Scientist: The site on this DUF2271 domain-containing protein from Flavobacteriaceae is mostly beta strands, with lysines and an arginine among hydrophobic and small polar side chains. How does a helical minibinder of 63 residues satisfy both the charges and the greasy surface?

The target sequence is MKPFIKQSLIVVCLFFFAFQASAQATKYKGMLQMSNYNGLEAYVVVSLIDAKGNAEKTLYMMGPDEKWYNGFKDWFAKLSKKKEKLNAITGASVAGGDRSTFTFTIDEAKINKGYKIRFESSVEDQKNYISDLEIPFTTEAVTKKTDGTGYIRYVKLSKVQ

The starting binder is QPPASERLSAWQRQLARKFGLSPEEFYERLQEARARRAAAGLNADDEDLVTLSLVAQLEEEAQ

This is the structural model for those sequences.
């Protein structure tokens, strides 16, 4: 067998392994710092937004009581009617000034493909921020602090190994 | 050296209580998490990221 054919097979196998590793689901741990706004505790929903700007799925829900979910003006219209199991991805609401942790799983094959992680926030009797904070799902952006524009001061993410 | 409780942030002390660790135990675990991040070539200077790595580990251990 000629050396060129052997080298080509090795390179092809390495490409397949790299591609397969990118397709696996990956867990992220997040830290959310709320701004010191005055008001009731916020509900925050974390959603995966596809490259066309469509809400694809719910990643995490910060707020246990479904009766308040209609405060999410975009999430409630777009994702609440999907048959998603939220039980395992739901946590407590967050007060102004709070620092909280959350966890989500995302298909790593979607990295660097134009997806975004969007944080929608809602406080009773106050504004709803559909895009309080957005993190591009890119290799660089998921390692950086992202500042919010509404009730959220900032978010940091760490990939779980 | 100052006691571990004085070297932890308020948030880190709250996390230590949540996971049933003394401030000293939590501080020791933070240094282990920092070393693991450094060995993996990850940012080990951002205290928030080191803390998140430890929280992820502690949650896995609690399962």
């Amino acid at each position: 067998m000629k050396p060129f054919i052997k080298q080509s097979l090795i390179v092809v196998c390495l490409f397949f392994f790299a591609f397969q590793a990118s397709a696996q689901a990956t867990k992220y741990k997040g830290m959310l710092q709320m701004s010191n706004y005055n008001g009731l505790e916020a509900y925050v929903v974390v959603s995966l937004i596809d490259a066309k700007g469509n809400a694809e799925k719910t990643l995490y829900m910060m707020g246990p009581d479904e009766k308040w979910y209609n405060g999410f003006k975009d999430w409630f219209a777009k994702l609440s009617k999907k048959k998603e199991k939220l039980n395992a991805i739901t946590g407590a609401s967050v007060a102004g000034g709070d620092r909280s942790t959350f966890t989500f799983t995302i298909d790593e094959a979607k990295i660097n493909k134009g997806y975004k992680i969007r944080f929608e926030s809602s406080v009773e009797d106050q504004k709803n921020y559909i895009s309080d904070l957005e993190i591009p799902f890119t290799t660089e952006a998921v390692t950086k602090k992202t500042d919010g524009t509404g009730y959220i001061r900032y978010v940091k993410l760490s990939k779980v190994q | 050296q100052p006691p571990a409780s004085e070297r932890l942030s308020a948030w880190q002390r709250q996390l230590a209580r949540k996971f049933g660790l003394s401030p000293e135990e939590f501080y020791e675990r933070l240094q282990e998490a920092r070393a693991r991040r450094a060995a993996a070539g990850l940012n080990a200077d951002d205290e928030d990221l080191v803390t998140l790595s430890l929280v992820a580990q502690l949650e896995e251990e609690a399962q």

Colleague: Every structure and outcome here is computed, not measured. Initially, the binder's Trp11 in helix 1 lies against the target's Met31, Arg99 and Thr101. From helix 3, Leu52 covers target residues 29 to 31 and Ser158. The binder's Asp46, Asp48 and Glu59 form salt bridges to the target.

Scientist: The first step makes the binder mutations Leu49Tyr and Leu52Met. How does that fare?

Colleague: Better, by prediction. Leu49 only grazes the target, whereas Tyr49 rests on its Lys156 and Ser158 and hydrogen-bonds to the Thr143 backbone. Met52 still covers target residues 29 to 31, trading Ser158 for Lys156 and Leu157. The binder's Arg37 loses its hydrogen bond to Ser158. Tyrosine's reach and methionine's flexibility may both help, and both enter the parent sequence, the best design so far.

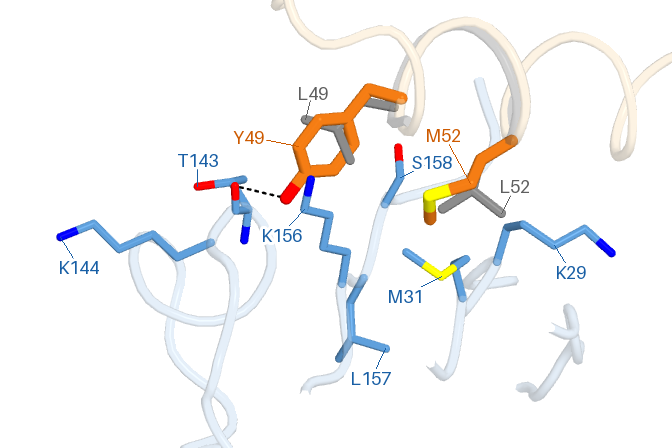
Leu49Tyr and Leu52Met, old side chains gray and new ones orange, with target residues including Met31, Thr143 and Lys156 in blue. Only one of the repeated predictions is pictured each time, with dashes for its possible hydrogen bonds; the text counts only contacts that most of the models share.

Scientist: With Trp11Tyr, Glu28Arg and Ala56Thr added, is the complex more or less stable?

Colleague: More stable, as modelled. Tyr11 keeps tryptophan's contacts, adds the target's Ser100 and hydrogen-bonds to the Thr101 backbone. Thr56 sits on the target's Val160 as alanine did, and position 28 makes no lasting contact either way. The binder's Asp48 gains a hydrogen bond to Tyr154 and its Thr51 meets Met31, while Met52 leaves Leu157. Credit can't be divided, and all three mutations carry forward.

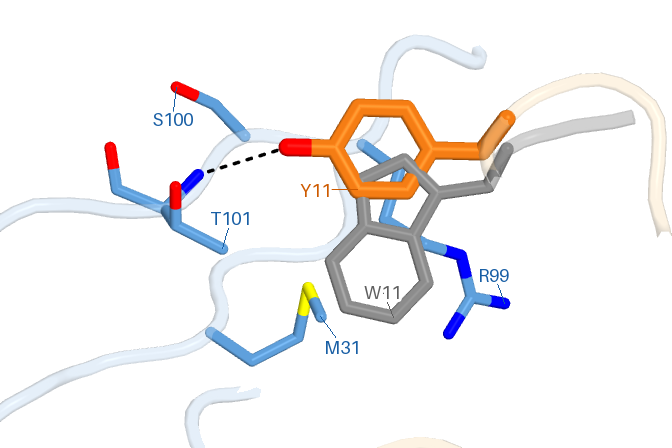
Trp11Tyr beside the target's Met31, Arg99, Ser100 and Thr101.

Scientist: Is a variant with Met52Gln and Glu60Val a stronger binder?

Colleague: No, it's predicted to be far weaker, with no reliable placement on the target. Glu60 only brushes the target's Val160, but Met52 is central, so I suspect the cost of putting a polar amide against the target's Gly30 and Met31.

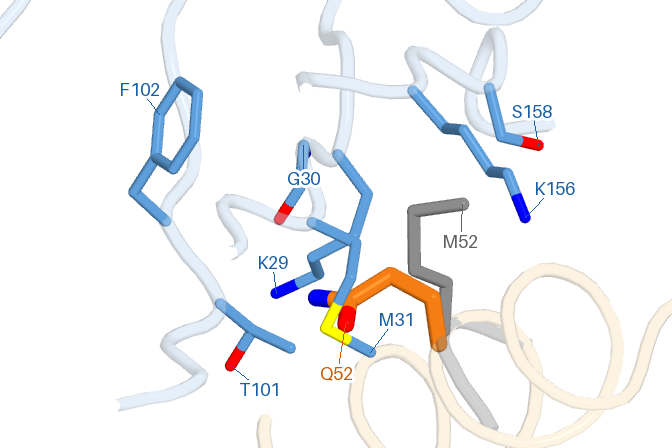
Met52Gln overlaid on the earlier pose, with target Lys29, Gly30 and Met31.

Scientist: How do Ala33Val, Tyr49Leu and Thr56Asp compare with the parent sequence?

Colleague: Far worse in the prediction, and the binding mode is uncertain. Ala33 has no regular target contact. Leucine can't make Tyr49's hydrogen bond, and aspartate brings charge beside the target's Val160. The starting design docks with Leu49, so that reversal may not be the whole explanation.

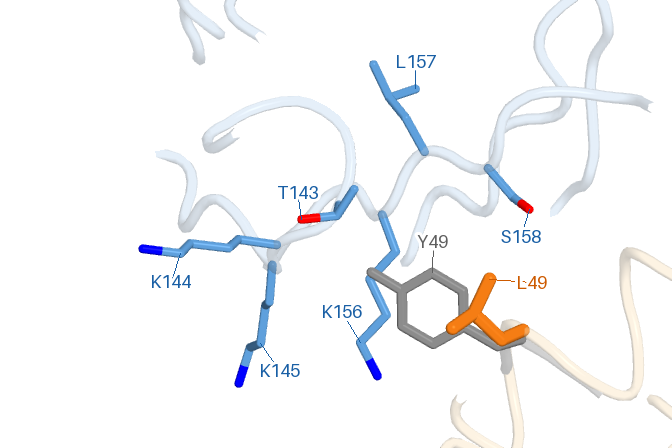
Tyr49Leu overlaid on the earlier pose, with target Thr143, Lys156 and Ser158.

Scientist: What would Tyr49Trp and Glu59Pro do to stability?

Colleague: The computed complex is much less stable, with no trustworthy pose. Tryptophan lacks the hydroxyl that probably reaches the target's Thr143. Proline removes the salt bridge to the target's Lys29 and could distort helix 3.

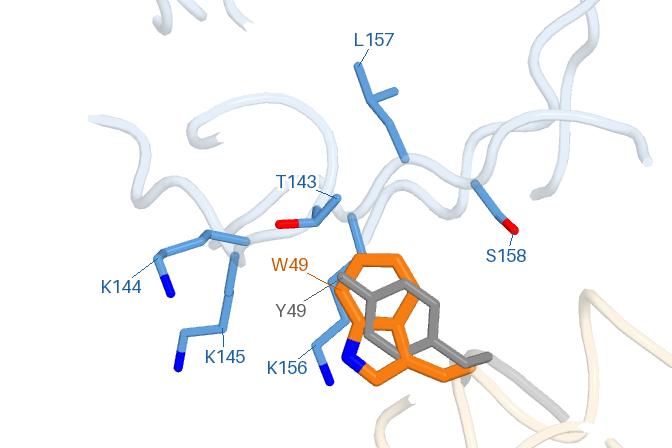
Tyr49Trp near the target's Thr143, Lys156 and Ser158.

Scientist: Do Tyr49Phe, Met52Leu and Glu59Met strengthen binding?

Colleague: No, predicted binding is much weaker, and the geometry is unresolved. Leu52 is tolerated in the starting design, so the likelier culprits are losing Tyr49's hydroxyl and Glu59's charge.

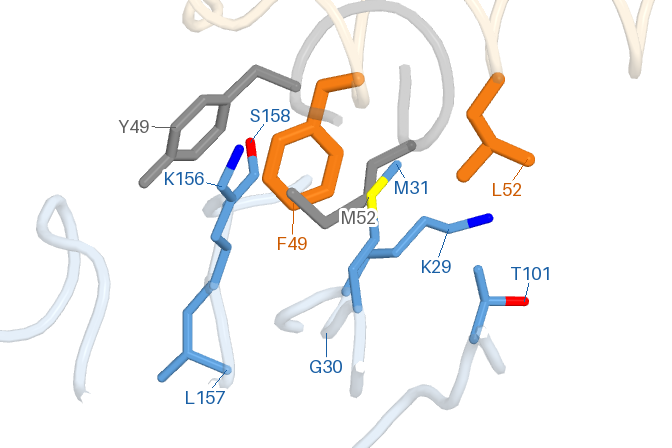
Tyr49Phe and Met52Leu with the target's Lys29, Met31, Lys156 and Ser158.

Scientist: How does the variant with Arg37Tyr and Met52Ile fare?

Colleague: It's predicted to fare far worse. Ile52 keeps the target's Lys29 and Met31 but loses Gly30, Lys156 and Ser158. Tyr37, like the arginine, just skims Ser158. The binder's Val55 gains contact with Lys29, while Tyr11 slips off Ser100. A shorter, beta-branched side chain at 52 seems unable to span the strands as methionine does.

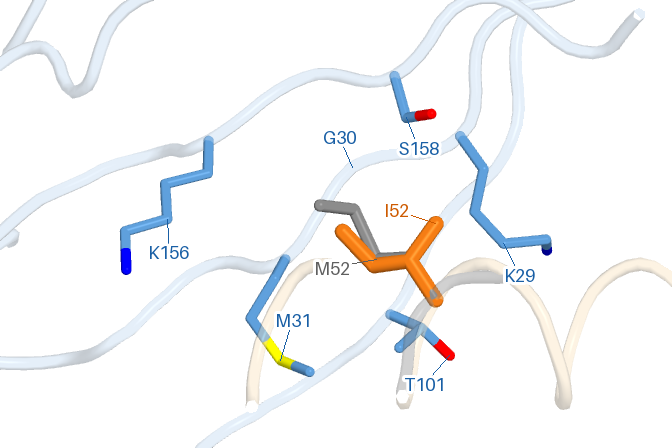
Met52Ile with the target's Lys29, Gly30, Met31, Lys156 and Ser158.

Scientist: Would Asp46Glu and Glu60Thr make the complex more or less stable?

Colleague: Less stable, by prediction. Glu46, in the binder's loop, keeps the salt bridge to the target's Lys156. Position 60 loses its faint contact with Val160, and Asp48 no longer packs against the target's Tyr154. These small changes don't clearly explain the decline.

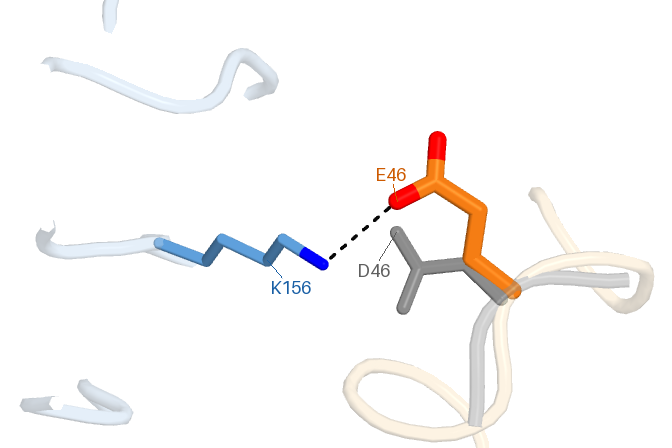
Asp46Glu beside the target's Lys156.

Scientist: Is the binder stronger with Tyr11Trp, Gln12Gly and Ser53Asp?

Colleague: No, it's expected to bind about as well, and the parent sequence stays. Trp11 holds the target's Met31, Arg99 and Thr101 but gives up Ser100 and the backbone hydrogen bond. Position 12 stays uninvolved, and Asp53 comes just within reach of the target's Ser158. The binder's Asp48 loses Tyr154 and Thr51 loses Met31, while Met52 regains Leu157. Apparently either aromatic can serve at 11.

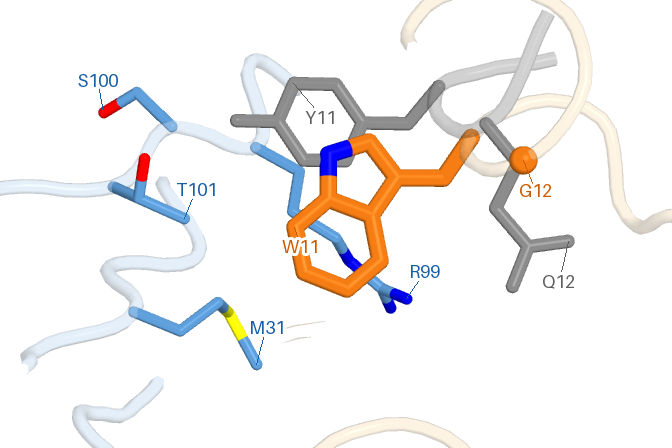
Tyr11Trp and Gln12Gly with the target's Met31, Arg99, Ser100 and Thr101.

Scientist: How do Tyr11Asp and Asp46Trp fare against the parent sequence?

Colleague: Far worse, as computed, with no dependable docking. Aspartate might look suited to the target's Arg99, but it can't supply a ring's broad surface. Trp46 also forfeits a salt bridge to the target's Lys156.

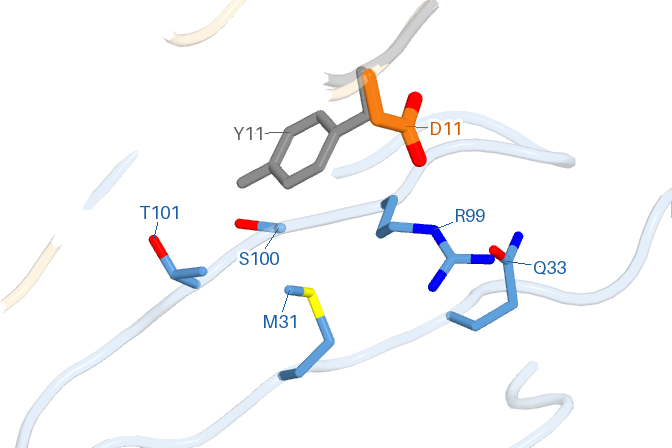
Tyr11Asp overlaid on the earlier pose, with target Met31, Arg99 and Thr101.

Scientist: How stable is the complex with Tyr11Gln, Asp48Met and Val55Asp?

Colleague: Much less stable in the prediction, which settles on no clear arrangement. Asp48 bridges the target's Arg99 and Lys156 and hydrogen-bonds to its Tyr154, a role methionine can't fill. The ring at 11 goes too, and the marginal Val55 becomes charged, so blame may be shared.

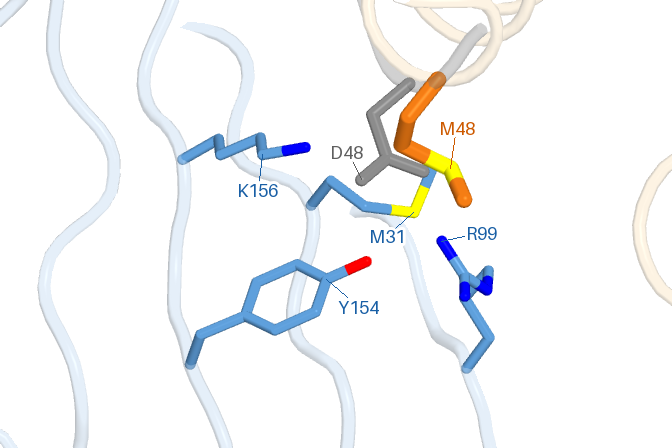
Asp48Met overlaid on the earlier pose, with target Arg99, Tyr154 and Lys156.

Scientist: Do Tyr11Ile, Asp48Glu and Glu59Lys give a stronger binder?

Colleague: No, a far weaker one is predicted, its position undetermined. Glu48 keeps the charge but may be too long for aspartate's network. Ile11 lacks the flat ring, and Lys59 would put like charges together at the target's Lys29.

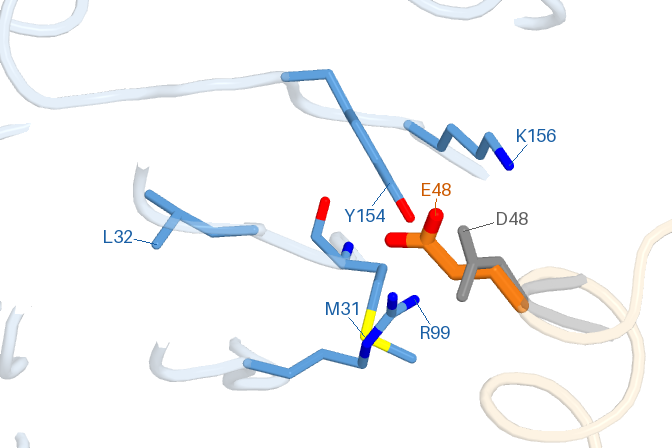
Asp48Glu overlaid on the earlier pose, with target Arg99, Tyr154 and Lys156.

Scientist: How does the combination of Tyr11Phe, Asp46Asn and Thr56Ser fare?

Colleague: Far worse, by prediction, without a credible pose. Each mutation trims something: a hydroxyl near the target's Thr101, a charge facing its Lys156, a methyl near its Val160. Since Trp11 manages without the Thr101 hydrogen bond, I wouldn't blame the hydroxyl alone.

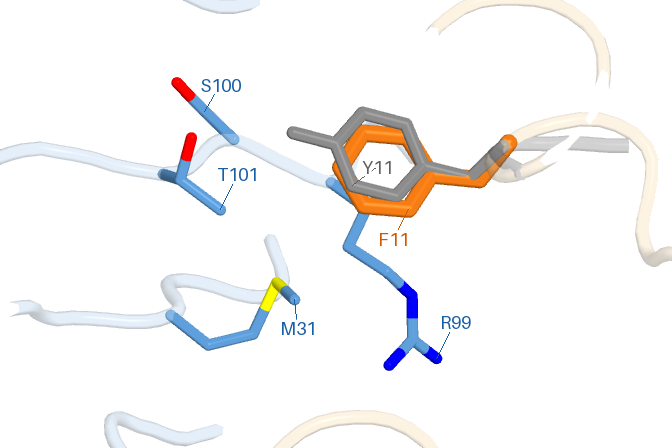
Tyr11Phe overlaid on the earlier pose, with target Met31, Arg99 and Thr101.

Scientist: Would Tyr11Glu, Arg37Met and Met52Gln stabilize the complex?

Colleague: No, it's modelled as far less stable, with no convincing fit. Arg37 is peripheral, but Tyr11 and Met52 both rest on the target's Met31, and making both polar plausibly undoes that packing.

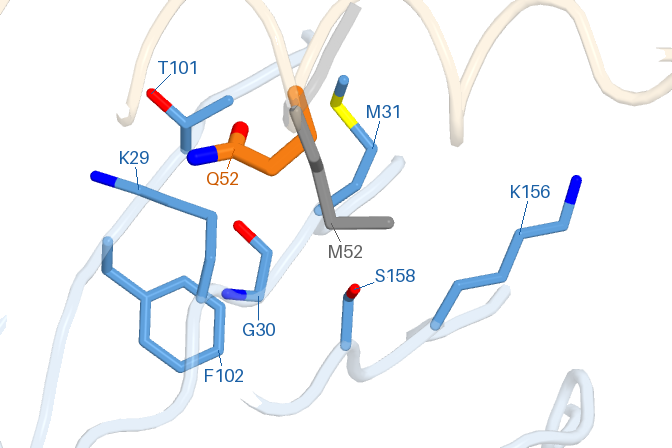
Met52Gln overlaid on the earlier pose, with target Lys29, Met31 and Lys156.

Scientist: Is binding stronger with Tyr11Val and Asp46Trp?

Colleague: No, it's expected to be much weaker, and the orientation is unclear. Valine is hydrophobic but probably too small to cover Tyr11's patch. Again the loop's salt bridge goes too, which confounds the result.

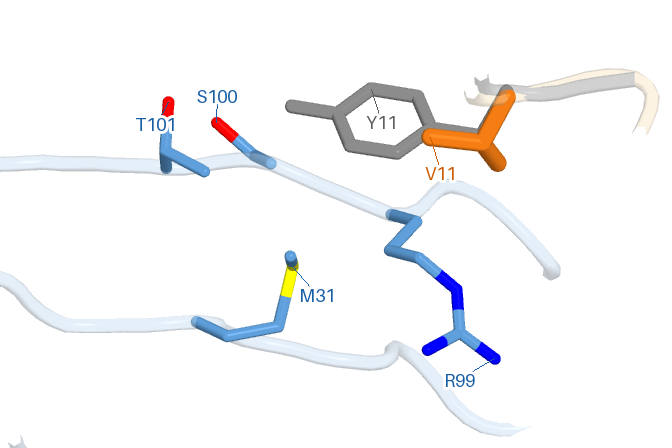
Tyr11Val overlaid on the earlier pose, with target Met31, Arg99 and Thr101.

Scientist: How do Asp48Glu, Val55Tyr and Glu59Arg fare?

Colleague: Far worse computationally, with no well-defined complex. Glu48 may misplace its carboxylate, Tyr55 adds bulk where valine scarcely meets the target's Lys29 and Thr101, and Arg59 should repel that lysine.

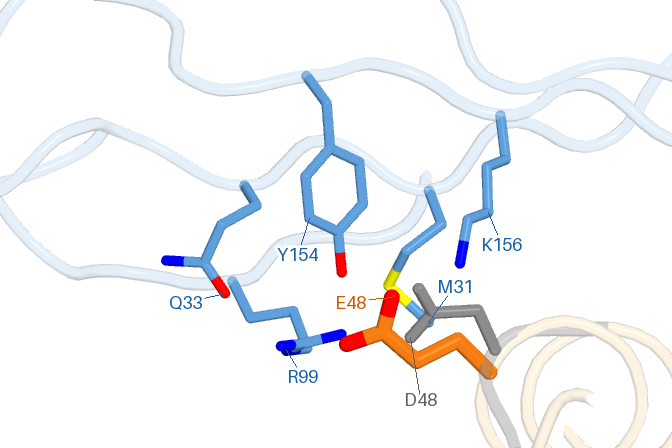
Asp48Glu overlaid on the earlier pose, with target Met31, Arg99 and Lys156.

Scientist: Which design is best overall?

Colleague: The parent sequence from the second step, carrying Trp11Tyr, Glu28Arg, Leu49Tyr, Leu52Met and Ala56Thr. It's predicted to bind far better than the starting design, with a confidently modelled interface.

Its sequence is QPPASERLSAYQRQLARKFGLSPEEFYRRLQEARARRAAAGLNADDEDYVTMSLVTQLEEEAQ

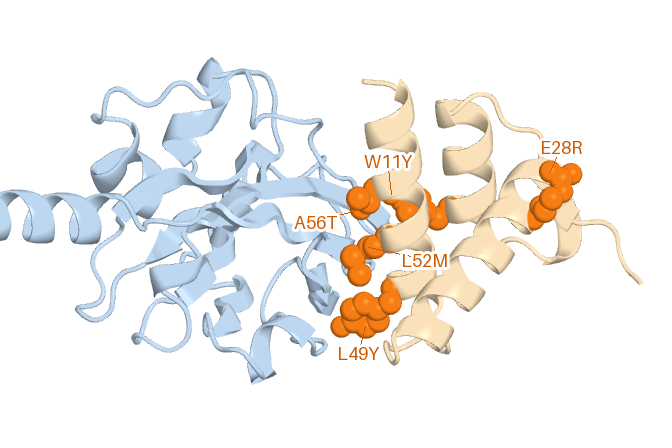
The final complex, target pale blue and binder pale orange, with side chains that differ from the start as orange spheres.

Scientist: So what does this target want from a binder?

Colleague: The predictions favor tyrosine or tryptophan at binder position 11, over the target's Met31, Arg99 and Thr101, and flexible, hydrophobic methionine at 52, spanning the strands. They favor tyrosine at 49, reaching the target's Thr143 backbone, with Thr51 and Thr56 packing on its Met31 and Val160. Acids answer the target's positive charges: Asp46 at Lys156, Asp48 between Arg99 and Lys156, and Glu59 at Lys29.

They disfavor nonaromatic residues at 11, glutamine or isoleucine at 52, replacing Tyr49, lengthening the aspartates, and neutralizing or reversing the acids. Every step combines mutations, so each preference remains an inference.